# Changing a minibinder against a bacterial TfoX/Sxy family protein

Target, a TfoX/Sxy family protein: MAKPSEFVELVLESLRAFGPVATRRMFGGWGLYRDGVFFALIAGDTLYFKSDEGNRVQFERASPGPFTFEKKGERIVTHYYAVPEDAFEDAEVMARWARLGYAAALRAAKGKRPRRKAKA

Starting minibinder: SVEEEVEEIAKEIEALGPEMVRYAMALAIKEVEKFGGSAELYEKNLRKIARKILKEVRKARAAQ

The two are predicted to dock like this:
Amino acid sequence: MAKPSEFVELVLESLRAFGPVATRRMFGGWGLYRDGVFFALIAGDTLYFKSDEGNRVQFERASPGPFTFEKKGERIVTHYYAVPEDAFEDAEVMARWARLGYAAALRAAKGKRPRRKAKA
Amino acid sequence: SVEEEVEEIAKEIEALGPEMVRYAMALAIKEVEKFGGSAELYEKNLRKIARKILKEVRKARAAQ
């Protein structure tokens, strides 16, 4: 069986050009935080970055897809997209993906819900 | 402690197999998104989140 800590260590090393990242174990996987915001997760041997309307095009064009779960009519689709595998080959490529995910995380942490349209 | 209870819940879910682990991760992600990704808010609610997830996982396992 693959050890979770071995892949987590690979991910952290691959993020060296992005900057400091904290990890937190959760329910058989890992959450990744920077500056108080959750921007990535590890499930199995896959790294996912947060996506939103601000970076969706980049992820949809290159990512294998979002983290999803389906079983017995239950379906959960998340806004976390698998990083393209070539990102593990180059720390600068990984950092660009991480910055996209982190920017989405910052938007979510600050903006909450965009209710401003109703005022105008 | 909150950490001890959460770790016990995680271990119980792991013992139920990789499908239930993936389900728990999916549920946890939905909870995190409700807090806008805030680590502080997630931590404040972690025990409640973990208990909610365990209940859902147990239901799903029982239905198998």

All structures and outcomes here come from computation, and no affinity was measured.

## Ile29→Gly

This mutant was a poorer predicted binder than the starting design. The binder's Ile29, in helix 2, had rested against the target's Leu41, Phe67, Thr78 and Tyr80, and glycine kept none of those contacts. Removing the side chain probably left a hydrophobic patch uncovered, so isoleucine stayed.

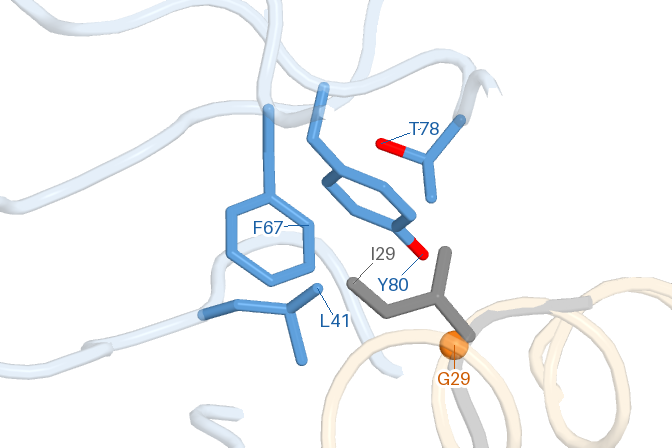
Ile29→Gly beside the target's Leu41, Phe67, Thr78 and Tyr80, with the old side chain gray, the new one orange and target residues blue. Throughout, dashed lines are the polar contacts of just the one model drawn; the text follows the consensus of the predictions, so the two can differ.

## Ala10→Arg/Val32→Ala

The pair came out ahead in the prediction and became the best design so far. In helix 1, Ala10 had touched only the target's Phe27. Arginine also reached Arg25, despite their shared positive charge, and hydrogen-bonded to the Met26 backbone. The binder's Glu7 gained a salt bridge to Arg25, while Ala32 loosened valine's contact with the target's Phe38. Arginine's reach may have helped, but neither change was tested alone.

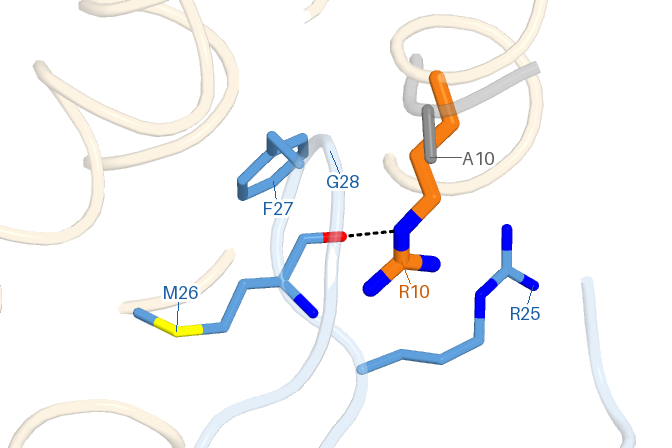
Ala10→Arg with the target's Arg25, Met26, Phe27 and Gly28.

## Ala50→His

The prediction was essentially level with the best design so far. Histidine met the target's Phe27 from helix 3, as alanine had. The binder's Ile13, Val21 and Met25 gained contact with that ring, while Val6 lost it and Arg10 lost its hydrogen bond. These shifts may have cancelled, and Ala50 stayed.

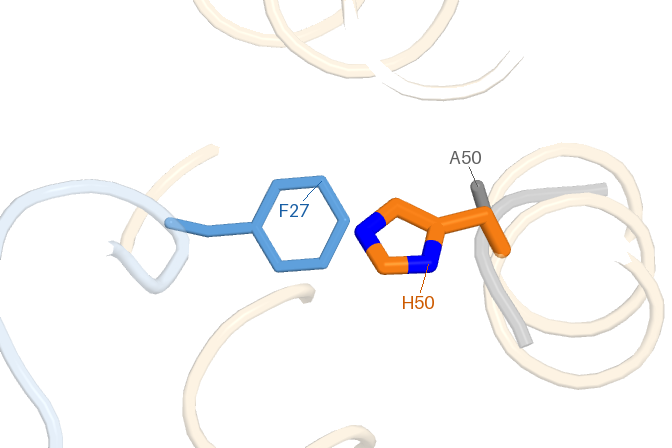
Ala50→His next to the target's Phe27.

## Gly36→Glu

Predicted binding hardly moved. The binder's loop residue Gly36 had only grazed the target around Ala109 and Lys112. Glutamate lay against Lys112 but formed no salt bridge, despite the opposite charges, and it was not kept.

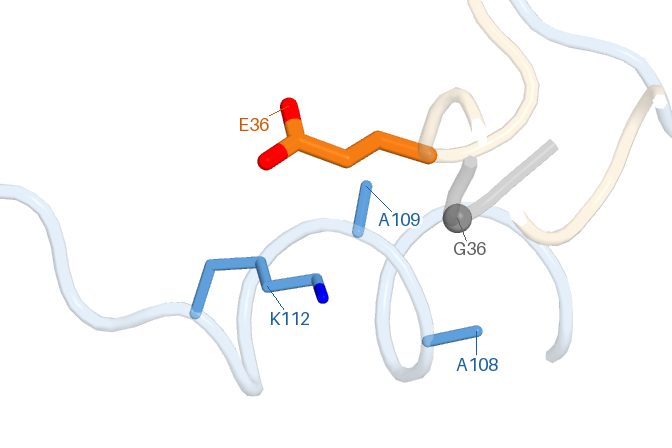
Gly36→Glu near the target's Ala108, Ala109 and Lys112.

## Arg22→Tyr

This change was predicted to impair binding and was dropped. Arg22, in helix 2, had lain against the target's Phe67 and Phe69 while hydrogen-bonding to the Thr68 backbone. Tyrosine preserved the contacts with both rings but lost the bond, suggesting that the polar interaction mattered.

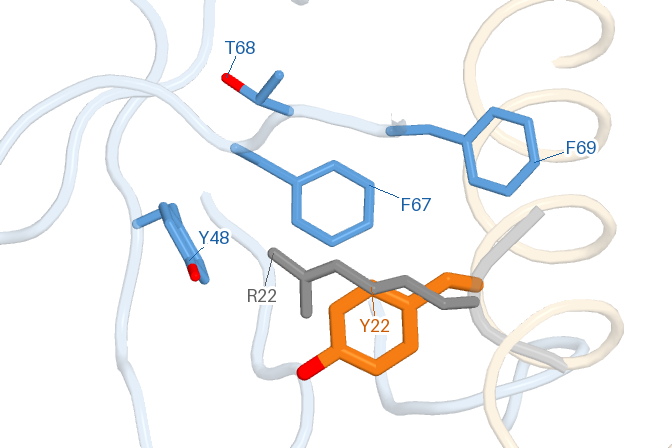
Arg22→Tyr among the target's Tyr48, Phe67, Thr68 and Phe69.

## Ala28→Glu/Ala39→Val/Glu40→Ser/Glu43→Trp

Together these left predicted affinity about where it was. The binder's Glu28 gained a hydrogen bond to the target's Phe27 backbone, and Val39 traded contact with Phe38 for Arg24. Trp43 still touched Arg24 but could not supply glutamate's salt bridge, and Ser40 made no lasting contact. Gains may have offset losses, and none of the changes was carried forward.

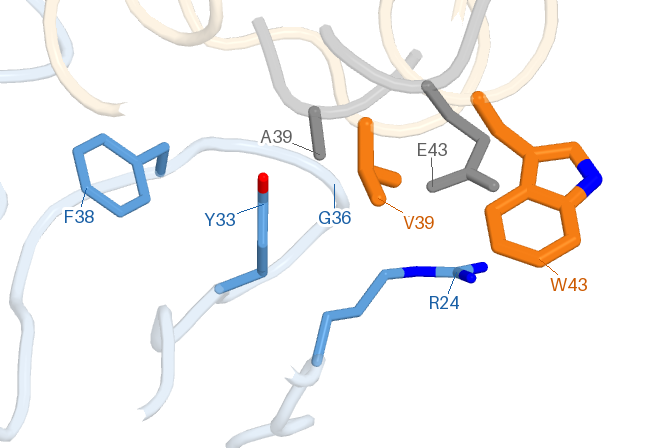
Ala39→Val and Glu43→Trp with the target's Arg24, Tyr33, Gly36 and Phe38.

## Leu27→Val

The mutant roughly tied with the best design so far in the prediction. Shortening this helix 2 side chain removed its contact with the target's Ile76. That contact was apparently dispensable, or was offset by new hydrogen bonds from the binder's Met25 and Glu33. Leucine stayed.

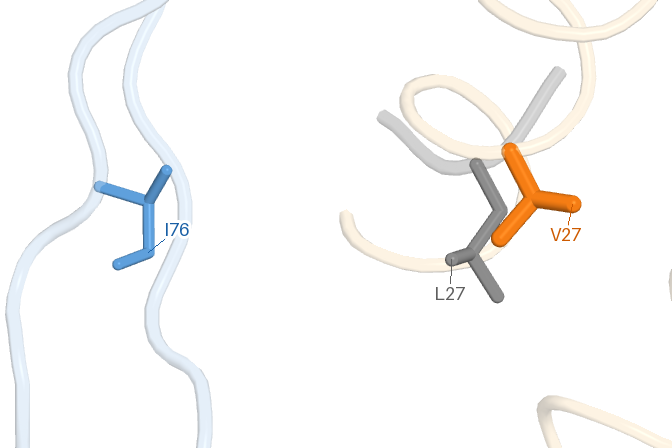
Leu27→Val beside the target's Ile76.

## Arg10→Asn/Phe35→Tyr/Ile53→Val/Gln64→Leu

This combination was expected to reduce affinity and was set aside. Asn10 still touched the target's Phe27 but no longer reached Arg25 or the Met26 backbone, and the binder's Glu7 lost its salt bridge. Val53 remained against Phe27, while positions 35 and 64 gave up only faint contacts. The losses around position 10 are a plausible cause, though not an isolated one.

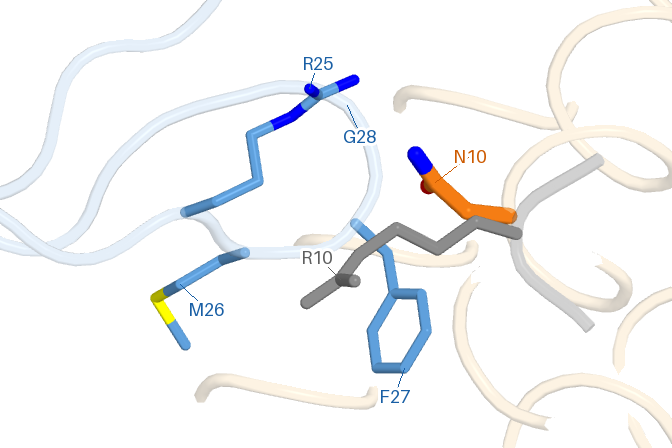
Arg10→Asn with the target's Arg25, Met26, Phe27 and Gly28.

## Glu19→Phe/Arg22→Met/Ser38→Tyr/Ile53→Trp

The mutant came out far behind in the prediction and was discarded. The binder's Tyr38 reached well beyond serine, touching the target's Val37, Ala109, Lys112, Arg113 and Pro114, while Phe19 and Trp53 kept their predecessors' partners. However, Met22 could not hydrogen-bond to the Thr68 backbone, and the binder's Arg10 lost its bond too. Those losses, or crowding by the new rings, may have outweighed the added contact.

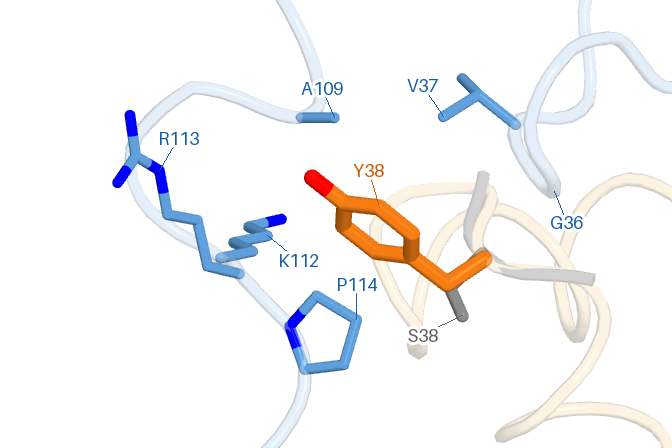
Ser38→Tyr with the target's Gly36, Val37, Ala109, Lys112, Arg113 and Pro114.

## Val21→Tyr

This single change was predicted to improve binding, giving a new best design so far. Like valine, tyrosine sat in helix 2 against the target's Gly28, where the absence of a side chain may leave room for a broad ring. The binder's Ile13 also gained contact with the target's Phe27, and Met25 formed a backbone hydrogen bond to it. Contacts with Phe69 thinned, however, so the explanation is incomplete.

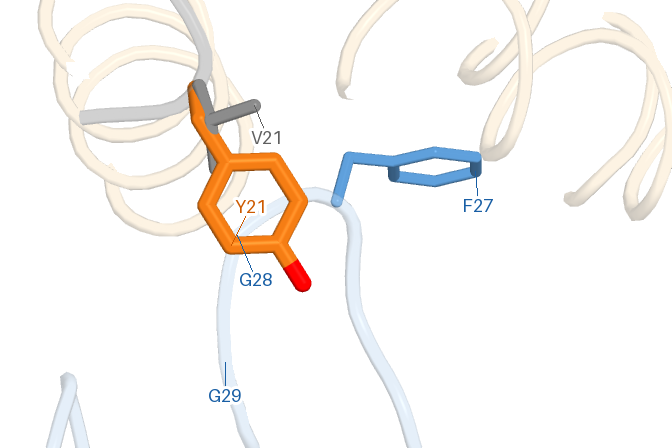
Val21→Tyr beside the target's Phe27, Gly28 and Gly29.

## Ala50→Ile

Isoleucine made a poorer predicted binder, so alanine remained. Both touched the target's Phe27, but the binder's Val6 contact and Met25 backbone bond with that residue disappeared, even as Glu14 gained a salt bridge to Arg25. Since histidine had been tolerated here, isoleucine's branched shape is a likelier problem than size alone.

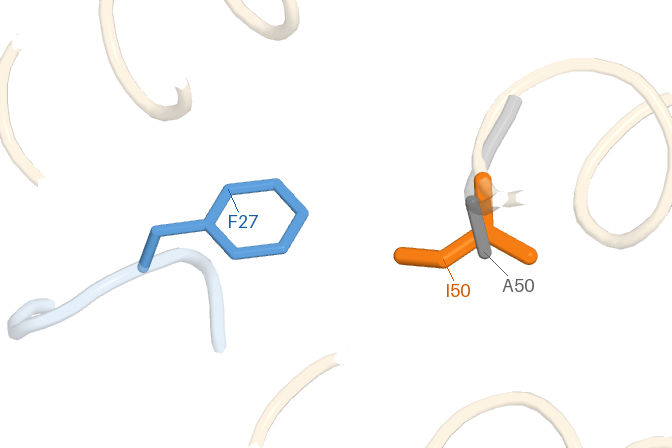
Ala50→Ile against the target's Phe27.

## Glu40→Ile/Ile53→Ala

These helix 3 changes were expected to reduce affinity sharply and were not kept. Position 40 made no lasting target contact with either side chain, whereas trimming Ile53 removed its contact with the target's Phe27. Lost hydrophobic cover for that ring is the simplest inference, although Ile40 may also have contributed.

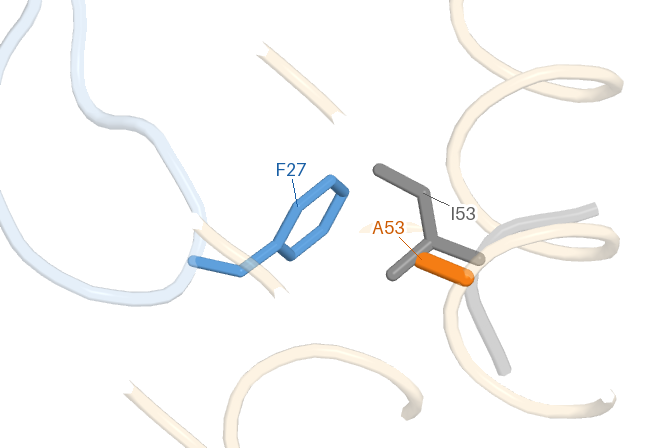
Ile53→Ala near the target's Phe27.

## Tyr23→Arg

The prediction showed little difference. Arginine touched the target's Phe69 and Lys71 from helix 2, just as tyrosine had, though it put a positive charge near the lysine. A long side chain evidently could stand in for the ring, but with no advantage, and Tyr23 stayed.

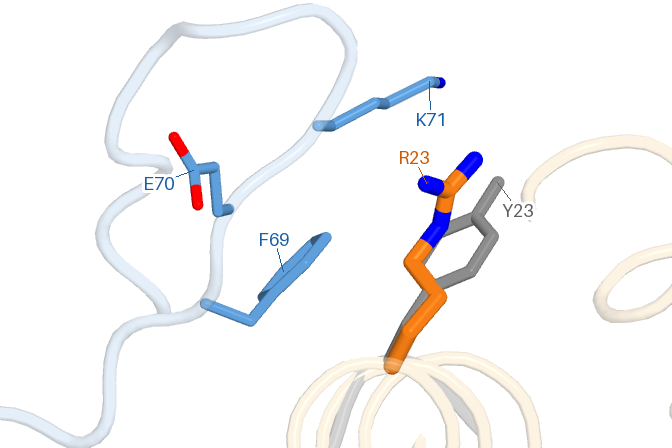
Tyr23→Arg with the target's Phe69, Glu70 and Lys71.

## Glu14→Lys/Ala28→Ser/Phe35→Leu/Arg47→Glu

This mutant was a better predicted binder and became the best design so far. Of the changed positions, only 28 steadily touched the target: serine kept alanine's contact with Met26 and added a hydrogen bond to the Phe27 backbone. The binder's Glu19 and Arg22 regained the target's Phe69 and Ile49 met Phe27, while Arg10 and Met25 lost hydrogen bonds. A small hydroxyl group suits an exposed backbone, but serine cannot take sole credit.

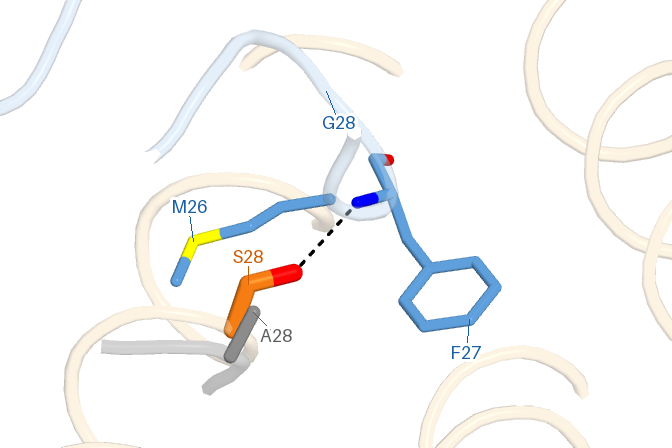
Ala28→Ser with the target's Met26, Phe27 and Gly28.

## Glu19→Lys/Arg22→Gln

Predicted affinity was about unchanged, and the pair was not adopted. The binder's Lys19 left the target's Phe69 and Lys71 for a salt bridge with Glu70. Gln22 reproduced arginine's contacts, including the hydrogen bond to the Thr68 backbone, suggesting that this bond counted for more than the positive charge.

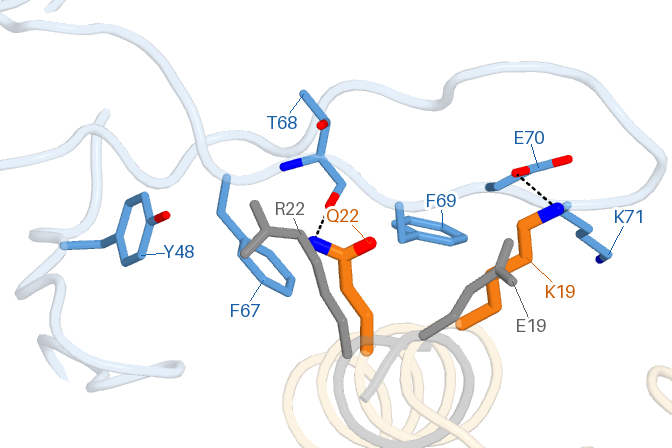
Arg22→Gln and Glu19→Lys with the target's Tyr48, Phe67, Thr68, Phe69, Glu70 and Lys71.

## Glu7→Gln/Arg22→His

This pair finished level in the prediction and was left behind. The binder's Gln7 gave up the salt bridge to the target's Arg25 at no evident cost. His22 kept both the neighboring phenylalanines and the Thr68 backbone bond, so a ring seemed acceptable here when it could make that bond.

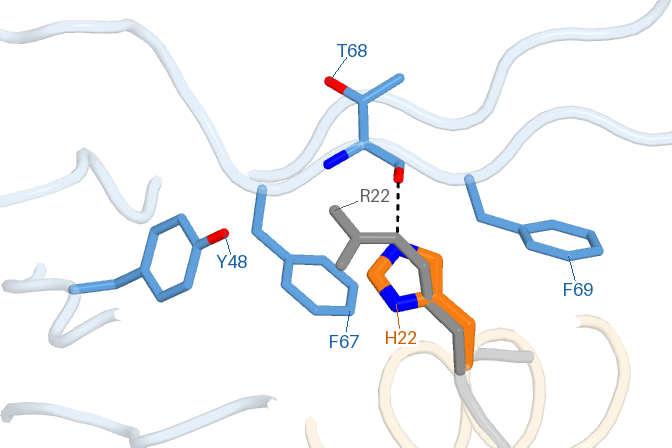
Arg22→His among the target's Tyr48, Phe67, Thr68 and Phe69.

## Ala60→Leu

Leucine neither improved nor impaired predicted binding appreciably. Near the end of helix 3, it turned a glancing contact with the target's Lys71 into firmer contact with Lys71 and Lys72. Flexible, charged lysines probably offer little to a hydrophobic side chain, and alanine stayed.

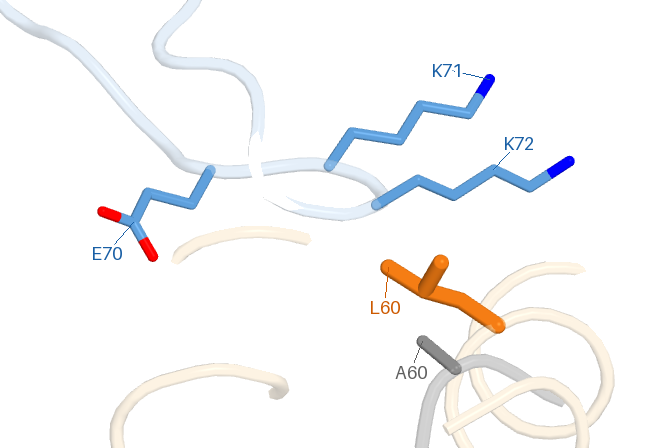
Ala60→Leu near the target's Glu70, Lys71 and Lys72.

## Arg10→Met/Arg22→Tyr

The mutant was a far poorer predicted binder and was rejected. The binder's Met10 touched the target's Arg25, Met26 and Phe27 without arginine's charge clash. Tyr22, however, lost both Phe69 and the Thr68 backbone bond, and the binder's Glu33 lost its packing with the target's Tyr80. Tyrosine had already been unfavorable alone, so it probably explains part of the drop, while methionine's share is unknown.

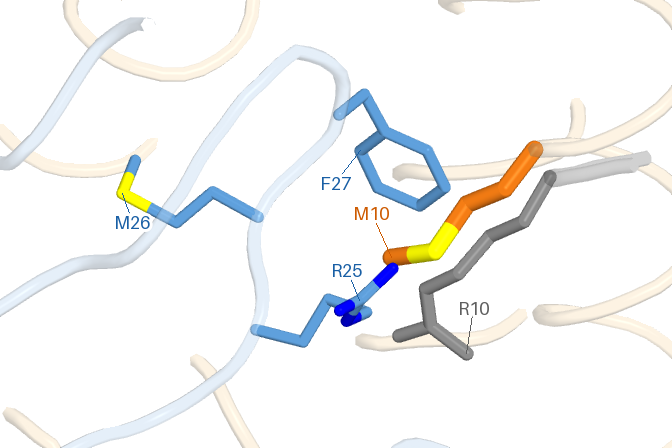
Arg10→Met with the target's Arg25, Met26 and Phe27.

## What the predictions favor on this target

The best design overall carried Ala10→Arg/Glu14→Lys/Val21→Tyr/Ala28→Ser/Val32→Ala/Phe35→Leu/Arg47→Glu. It was a far better predicted binder than the starting design, with a confidently modelled interface.

Final minibinder: SVEEEVEEIRKEIKALGPEMYRYAMALSIKEAEKLGGSAELYEKNLEKIARKILKEVRKARAAQ

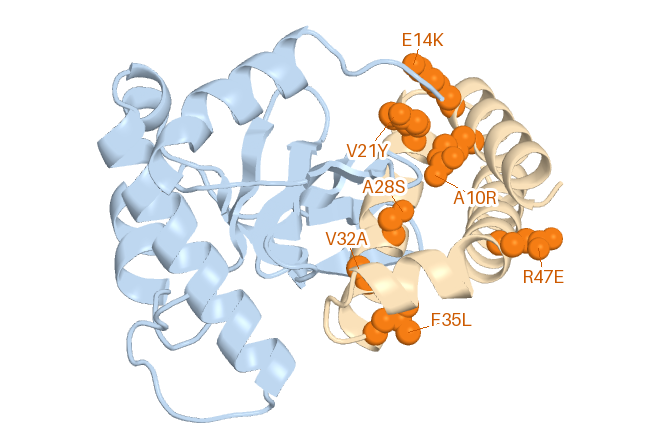
The final complex, with the target pale blue, the binder pale orange and side chains that differ from the start as orange spheres.

The predictions favor surrounding the target's Phe27 with hydrophobic side chains, here the binder's Val6, Ile13, Ala24, Leu46, Ile49, Ala50 and Ile53. Along the same target loop, they favor tyrosine at binder position 21. Arg10 and Ser28 also belong to the preferred design, although both arrived with other changes.

On the target's Leu41 and Phe67, the models favor hydrophobic cover, supplied by the binder's Met25 and Ile29. Position 22 fared best with a side chain that could lie against Phe67 and Phe69 while hydrogen-bonding to the Thr68 backbone, as arginine, glutamine and histidine did. The binder's Glu33 and Glu43 paired with the target's Lys50 and Arg24, though their individual value was not tested.

The predictions argue against glycine at binder position 29, tyrosine at 22 and isoleucine at 50, and less directly against replacing Arg10 or Ile53. Extra contact with the target's outlying lysines brought no predicted gain.